A nanobody against a bacterial Toprim domain protein

The target is a bacterial protein containing a Toprim domain, a fold also found in topoisomerases and primases. The site lies mainly at its C-terminal end, across helical segments and the loop between them.

Target sequence: MDGERIVIVEGITDKRKIKKILAEDIEIICTHGTLGIERMEELILDYNLDERRVYILVDEDDSGYKLRKQLTAELPHAVHIYIDKAFREVAATPEPELARALLNRHFKVKSIYLI

Starting nanobody, numbered sequentially rather than by an antibody scheme: QVQLQESGGGLVQAGGSLRLSCAAAGRTDNIALMGWFRQAPGKEREFVGTMYLEDGDTYYADSVKGRFIISRDNAKNTVYLQMNSLKPEDTAVYYCAALKMTGDPTKADVYWGQGTQVTVSS

In the starting complex, the binder's CDR2 meets the target's Lys108, Val109 and Ser111, with Tyr59 reaching across to target Ala23. CDR3 lies along target Arg100, Leu103, Asn104 and Leu114, and the binder's framework residues Phe37 and Trp112 sit against the target's last residue, Ile115. All structures and outcomes here come from computation, and none has been checked at the bench. Every substitution is in the binder and is made on the running best.

1. Lys107Trp, in CDR3, is worth a look because it is predicted to impair binding. The lysine only grazes target Arg100, and with tryptophan the model cannot place the binder reliably. A rigid, bulky ring may be harder to accommodate here than a flexible chain. The starting design remains the running best.

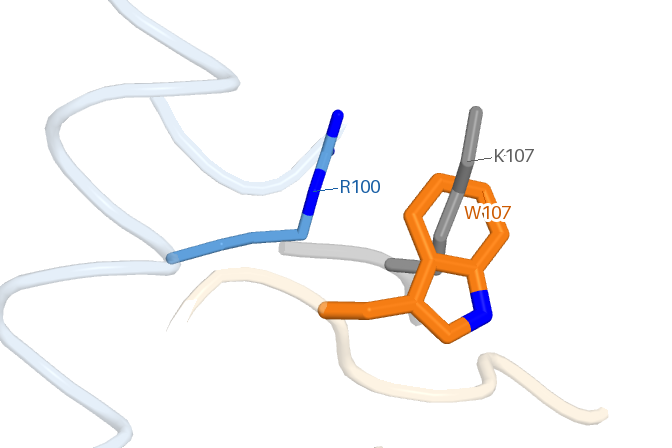
Lys107Trp beside target Arg100, with the old side chain gray, the new one orange and target residues blue. Only one of the repeated predictions is pictured each time, with dashes for its possible hydrogen bonds; the text goes by what most predictions agree on, which may be fewer bonds.

2. Variant Ala108Ser, in CDR3, behaves in the model as a binder equivalent to the running best. Alanine rests against target Arg100, and serine does the same. The added hydroxyl seems small enough to fit but gains no hydrogen bond to the target, and alanine stays.

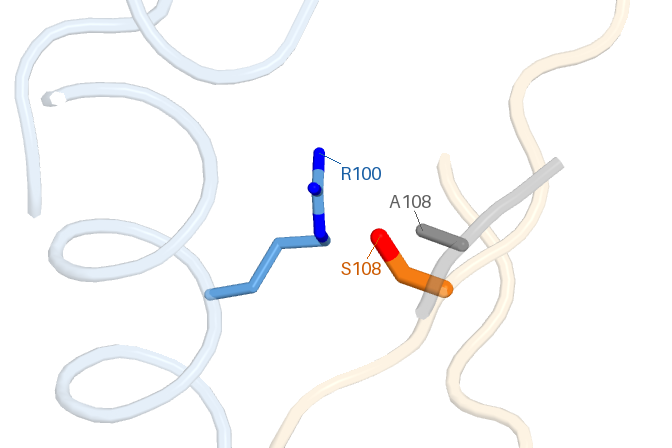
Ala108Ser with target Arg100.

3. Carrying Leu99Ala in CDR3, the binder forms a predicted interaction stronger than that of the running best. Leucine lies against target Leu114, whereas alanine only skims Leu103 and Leu114. Elsewhere, binder Met101 gains contact with target His106 and the backbone of binder Lys107 hydrogen-bonds to target Asn104, while binder Pro105 eases away from that asparagine. Removing bulk may let the loop settle more favorably. This variant becomes the running best.

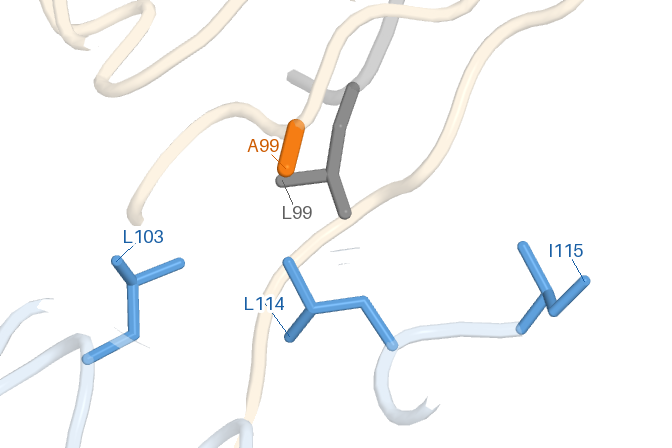
Leu99Ala with target Leu103, Leu114 and Ile115.

4. Tyr52Asn, in CDR2, deserves attention because it is predicted to impair binding severely. The tyrosine lies against target Lys108 and hydrogen-bonds to the backbone of target Val109. With asparagine, no dependable binding mode emerges. Its amide can form hydrogen bonds, but probably lacks both the reach and the flat surface of the ring. Tyrosine is retained.

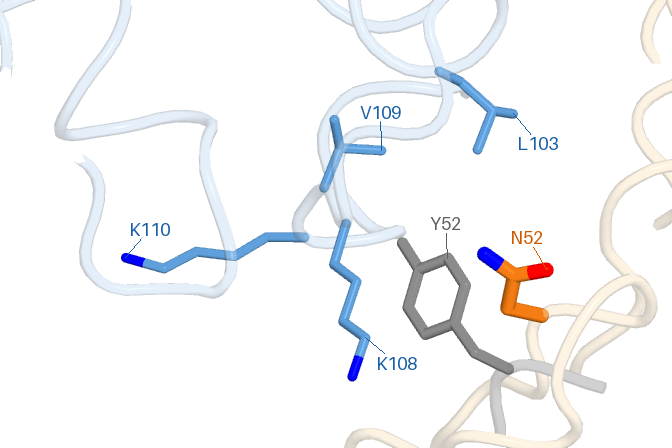
Tyr52Asn with target Leu103, Lys108, Val109 and Lys110.

5. Variant Lys107Asn is modelled as a binder on a par with the running best. In this background, the lysine forms a salt bridge with target Glu97 and a backbone hydrogen bond to target Asn104; asparagine merely brushes Arg100 and Asn104. Possibly in compensation, binder Phe37 meets target Ser111 and the backbone of binder Asp104 bonds to target Asn104. The salt bridge appears dispensable, but lysine stays.

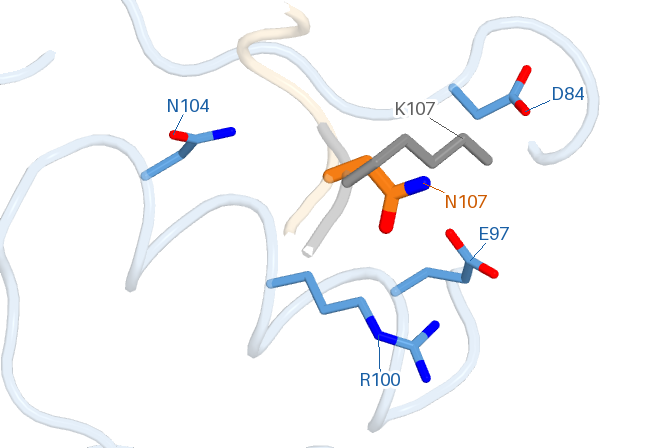
Lys107Asn with target Glu97, Arg100 and Asn104.

6. With Pro105Val in CDR3, the computed interaction matches that of the running best. Proline sits at the fringe of target Arg100, Ala101 and Asn104, while valine leans on target Tyr82. Binder Leu33, Phe37 and Thr102 gain contacts, and binder Asp57, Met101 and Lys107 give some up. The gains and losses seem to cancel, and the substitution is not kept.

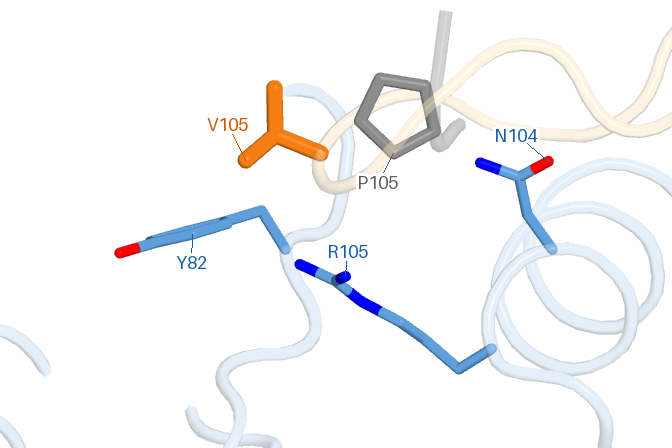
Pro105Val with target Tyr82, Asn104 and Arg105.

7. Tyr52Arg merits a look because it sharply weakens predicted binding. In place of the ring against target Lys108 and the hydrogen bond to target Val109, there is now no well-defined complex. Arginine is long enough, but it is not aromatic, and its positive charge would probably be unwelcome beside the lysine. The running best is unchanged.

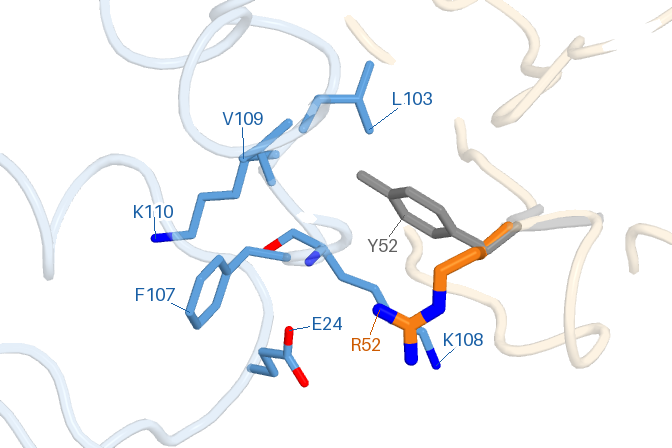
Tyr52Arg laid onto the earlier design's pose, with target Leu103, Lys108, Val109 and Lys110.

8. Variant Val110Gln, in CDR3, behaves in the prediction as a compromised binder. Valine makes glancing contact with target Arg100, Leu114 and Ile115, and with glutamine the binder's placement becomes uncertain. A polar amide is plausibly a poor partner for the leucine and isoleucine, so valine stays.

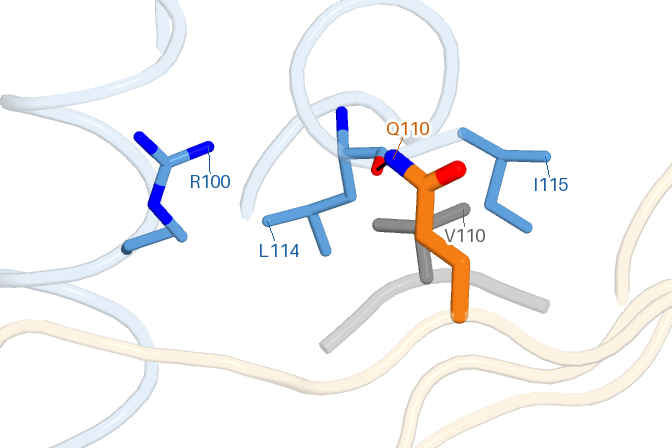
Val110Gln with target Arg100, Leu114 and Ile115.

9. Carrying Ala108Trp, the binder is expected to interact far more weakly than the running best. Alanine fits against target Arg100, but the tryptophan variant yields no trustworthy arrangement. Since serine is tolerated, the likely problem is size, with too little room for an indole against the target helix. The substitution is dropped.

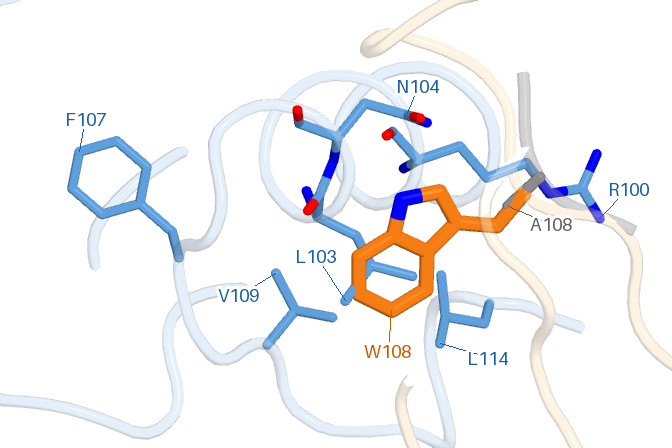
Ala108Trp laid onto the earlier design's pose, with target Arg100, Leu103, Asn104 and Leu114.

10. Leu33Val, in CDR1, is of interest because it reduces predicted binding. Leucine contacts target Leu114, and with valine the model no longer settles on a complex. Valine is also hydrophobic, but being shorter and branched nearer the backbone, it may not reach the same surface. Leucine is retained.

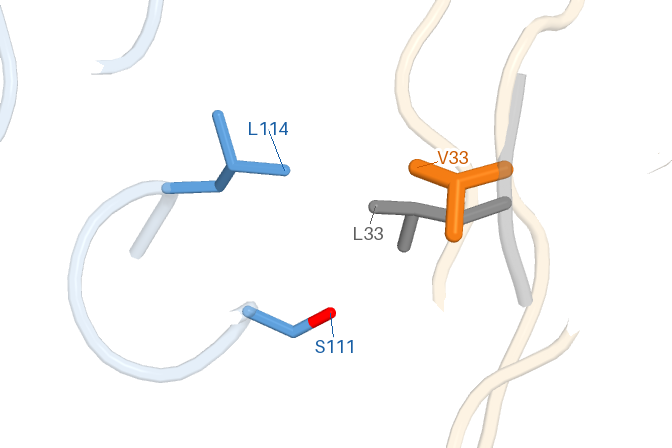
Leu33Val with target Ser111 and Leu114.

11. Variant Leu33Tyr is modelled as a badly compromised binder. Again the leucine's contact with target Leu114 gives way to an unreliable placement. With both a smaller and a larger side chain faring worse, the position seems to need something close to leucine's size and shape. The running best stands.

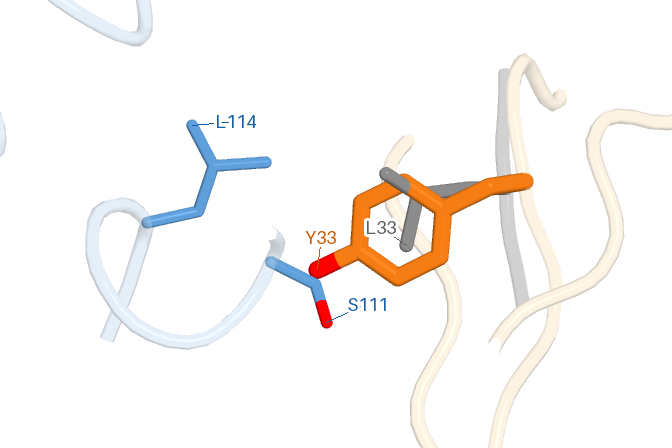
Leu33Tyr with target Ser111 and Leu114.

12. With Val110Leu, the predicted interaction is stronger than that of the running best. Where valine hardly reaches the target, leucine packs against Leu114 and Ile115, although binder Met101 loses contact with target Leu103. Given the glutamine result, the benefit probably comes from extra reach that is also nonpolar. The new running best carries Leu99Ala and Val110Leu.

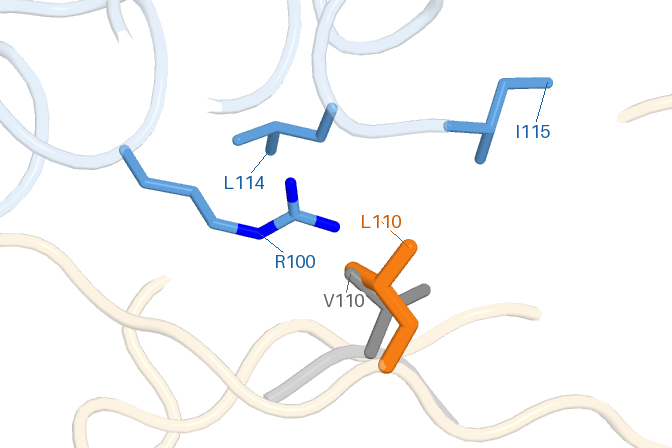
Val110Leu with target Arg100, Leu114 and Ile115.

13. Tyr52Ala is informative because it greatly impairs predicted binding. A methyl group can reproduce neither the ring's contact with target Lys108 nor the hydrogen bond to target Val109, and no convincing complex is found. This suggests that the tyrosine actively holds the binder in place, and it is kept.

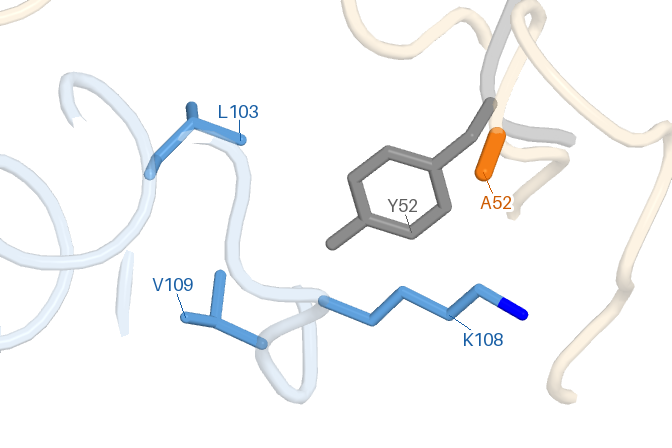
Tyr52Ala with target Leu103, Lys108 and Val109.

14. Variant Pro105Ile behaves in the model as a much poorer binder. In the running best, the proline backbone hydrogen-bonds to target Asn104. Isoleucine only grazes that residue, and the backbone of binder Thr102 bonds to it instead. This small exchange does not explain so large a drop, particularly as valine is tolerated in an earlier background. Proline stays.

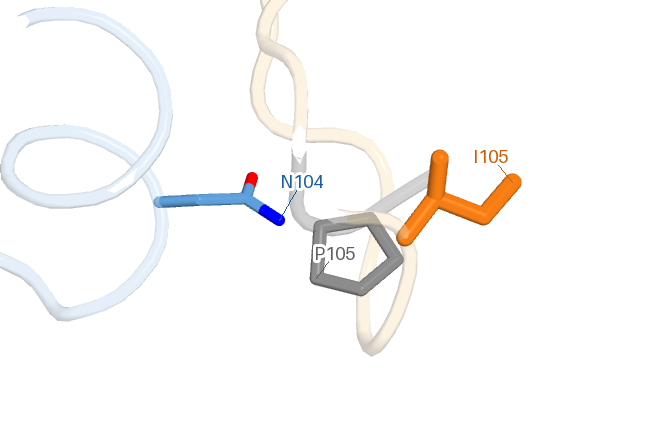
Pro105Ile with target Asn104.

15. Carrying Pro105Asn, the binder forms a predicted interaction far stronger than that of the running best. Like isoleucine, asparagine loses the backbone bond and only skims target Asn104. Binder Leu33, Arg45 and Phe47 gain contacts with target Leu114, Ile115 and Ser111, respectively. Binder Tyr59 loses target Lys108, binder Lys107 its bond to Asn104, and binder Ala108 its packing against Arg100. The local contacts cannot account for the gain; a change in loop conformation may reseat the binder. Pro105Asn joins the running best.

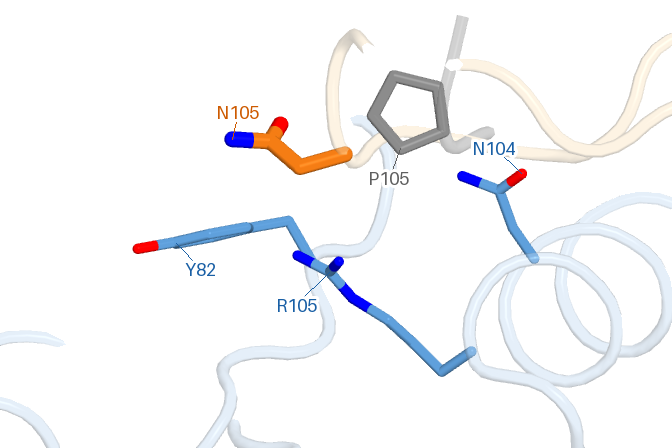
Pro105Asn with target Tyr82, Asn104 and Arg105.

16. Met101Glu, in CDR3, is worth noting because it leaves predicted binding about where it is. Methionine lies against target Asn104 and His106. Glutamate keeps the histidine contact and adds a hydrogen bond to it, but no longer rests on the asparagine. The exchange appears even, and methionine stays.

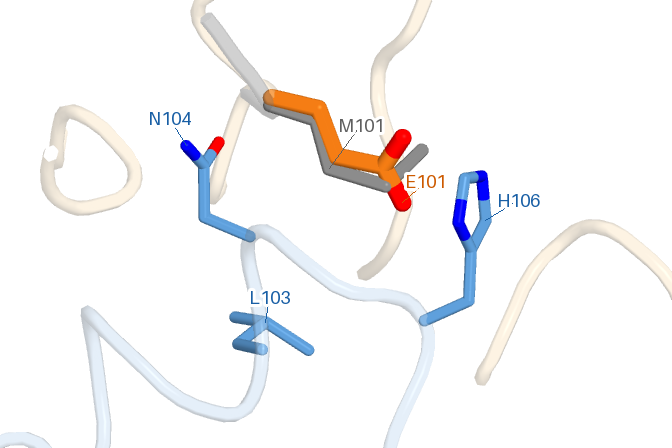
Met101Glu with target Leu103, Asn104 and His106.

17. Variant Tyr52Phe is computed to be a severely compromised binder. Phenylalanine still lies against target Lys108, but loses the hydrogen bond to the Val109 backbone and the contact with Leu103. Binder Arg45 and Phe47 lose their target contacts, binder Tyr59 moves from target Ala23 to Lys110, and binder Leu110 picks up target Leu114. Only a hydroxyl has been removed, which points to its hydrogen bond as an anchor for the whole interface. Tyrosine stays.

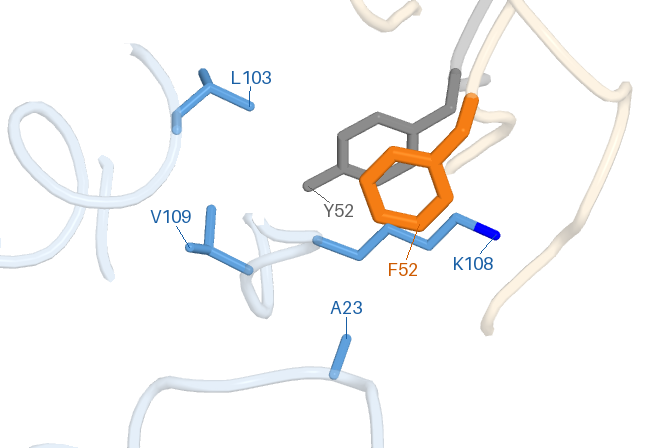
Tyr52Phe with target Ala23, Leu103, Lys108 and Val109.

18. With Asp57Glu in CDR2, the modelled interaction is about as strong as that of the running best. Either acid forms a salt bridge with target Lys108, whose flexible side chain can presumably adjust to the extra methylene. Aspartate is retained.

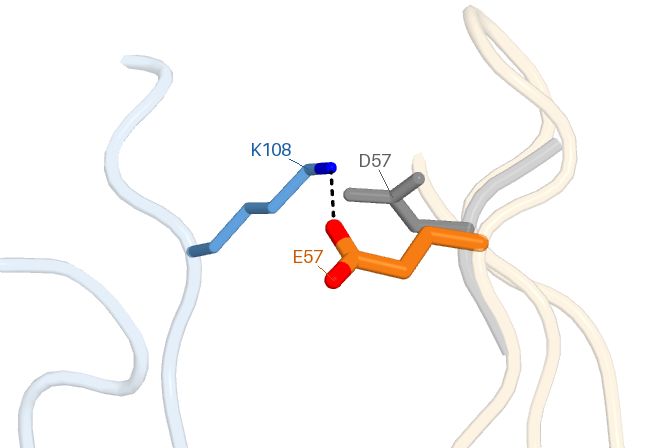
Asp57Glu with target Lys108.

19. Ala32Leu, in CDR1, is worth a look because it does not appreciably move predicted binding. Both side chains rest against target Leu103. There seems to be room for the larger one, but it finds no new partner, and alanine stays.

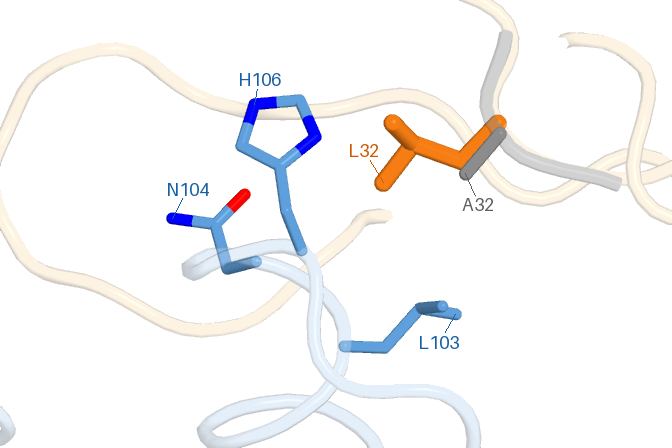
Ala32Leu with target Leu103, Asn104 and His106.

The best design overall is variant 15, which combines Leu99Ala, Val110Leu and Pro105Asn, all in CDR3. It is predicted to bind far better than the starting nanobody, and its interface is modelled with confidence.

Final sequence: QVQLQESGGGLVQAGGSLRLSCAAAGRTDNIALMGWFRQAPGKEREFVGTMYLEDGDTYYADSVKGRFIISRDNAKNTVYLQMNSLKPEDTAVYYCAAAKMTGDNTKADLYWGQGTQVTVSS

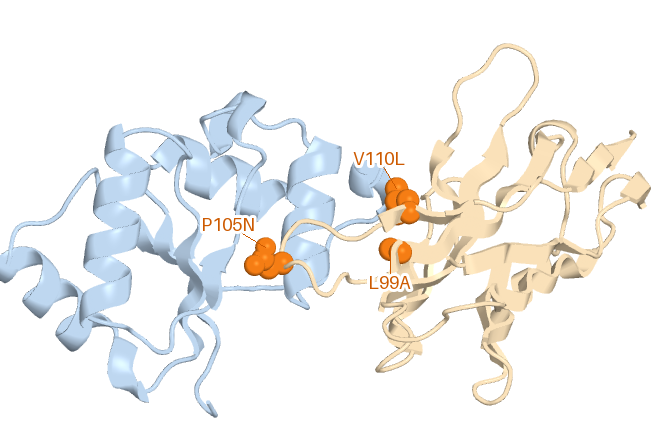
The whole final complex, with the target pale blue, the binder pale orange and side chains that differ from the start as orange spheres.

Above all, the predictions favor tyrosine at binder position 52, with its ring against target Leu103 and Lys108 and its hydroxyl bonded to the Val109 backbone. Even phenylalanine is a poor substitute. Beside it, binder Asp55 and Asp57 pair with target Lys108, with glutamate equally acceptable at 57, and binder Thr50 hydrogen-bonds to target Ser111.

Around the target's hydrophobic C-terminus, the predictions favor well-fitted nonpolar side chains. Binder Leu33 meets Leu114, and the framework closes around Ile112 and Ile115. Leucine is also preferred at binder position 110, although in the final model it rests against target Arg100, so its exact partner is less certain.

In the rest of CDR3, the models favor small residues at binder positions 99 and 108, and asparagine at 105, apparently for indirect reasons. Binder positions 32, 101 and 107 allow some variation. The changes to avoid are any replacement of Tyr52, valine or tyrosine at 33, isoleucine at 105, tryptophan at 107 or 108, and glutamine at 110.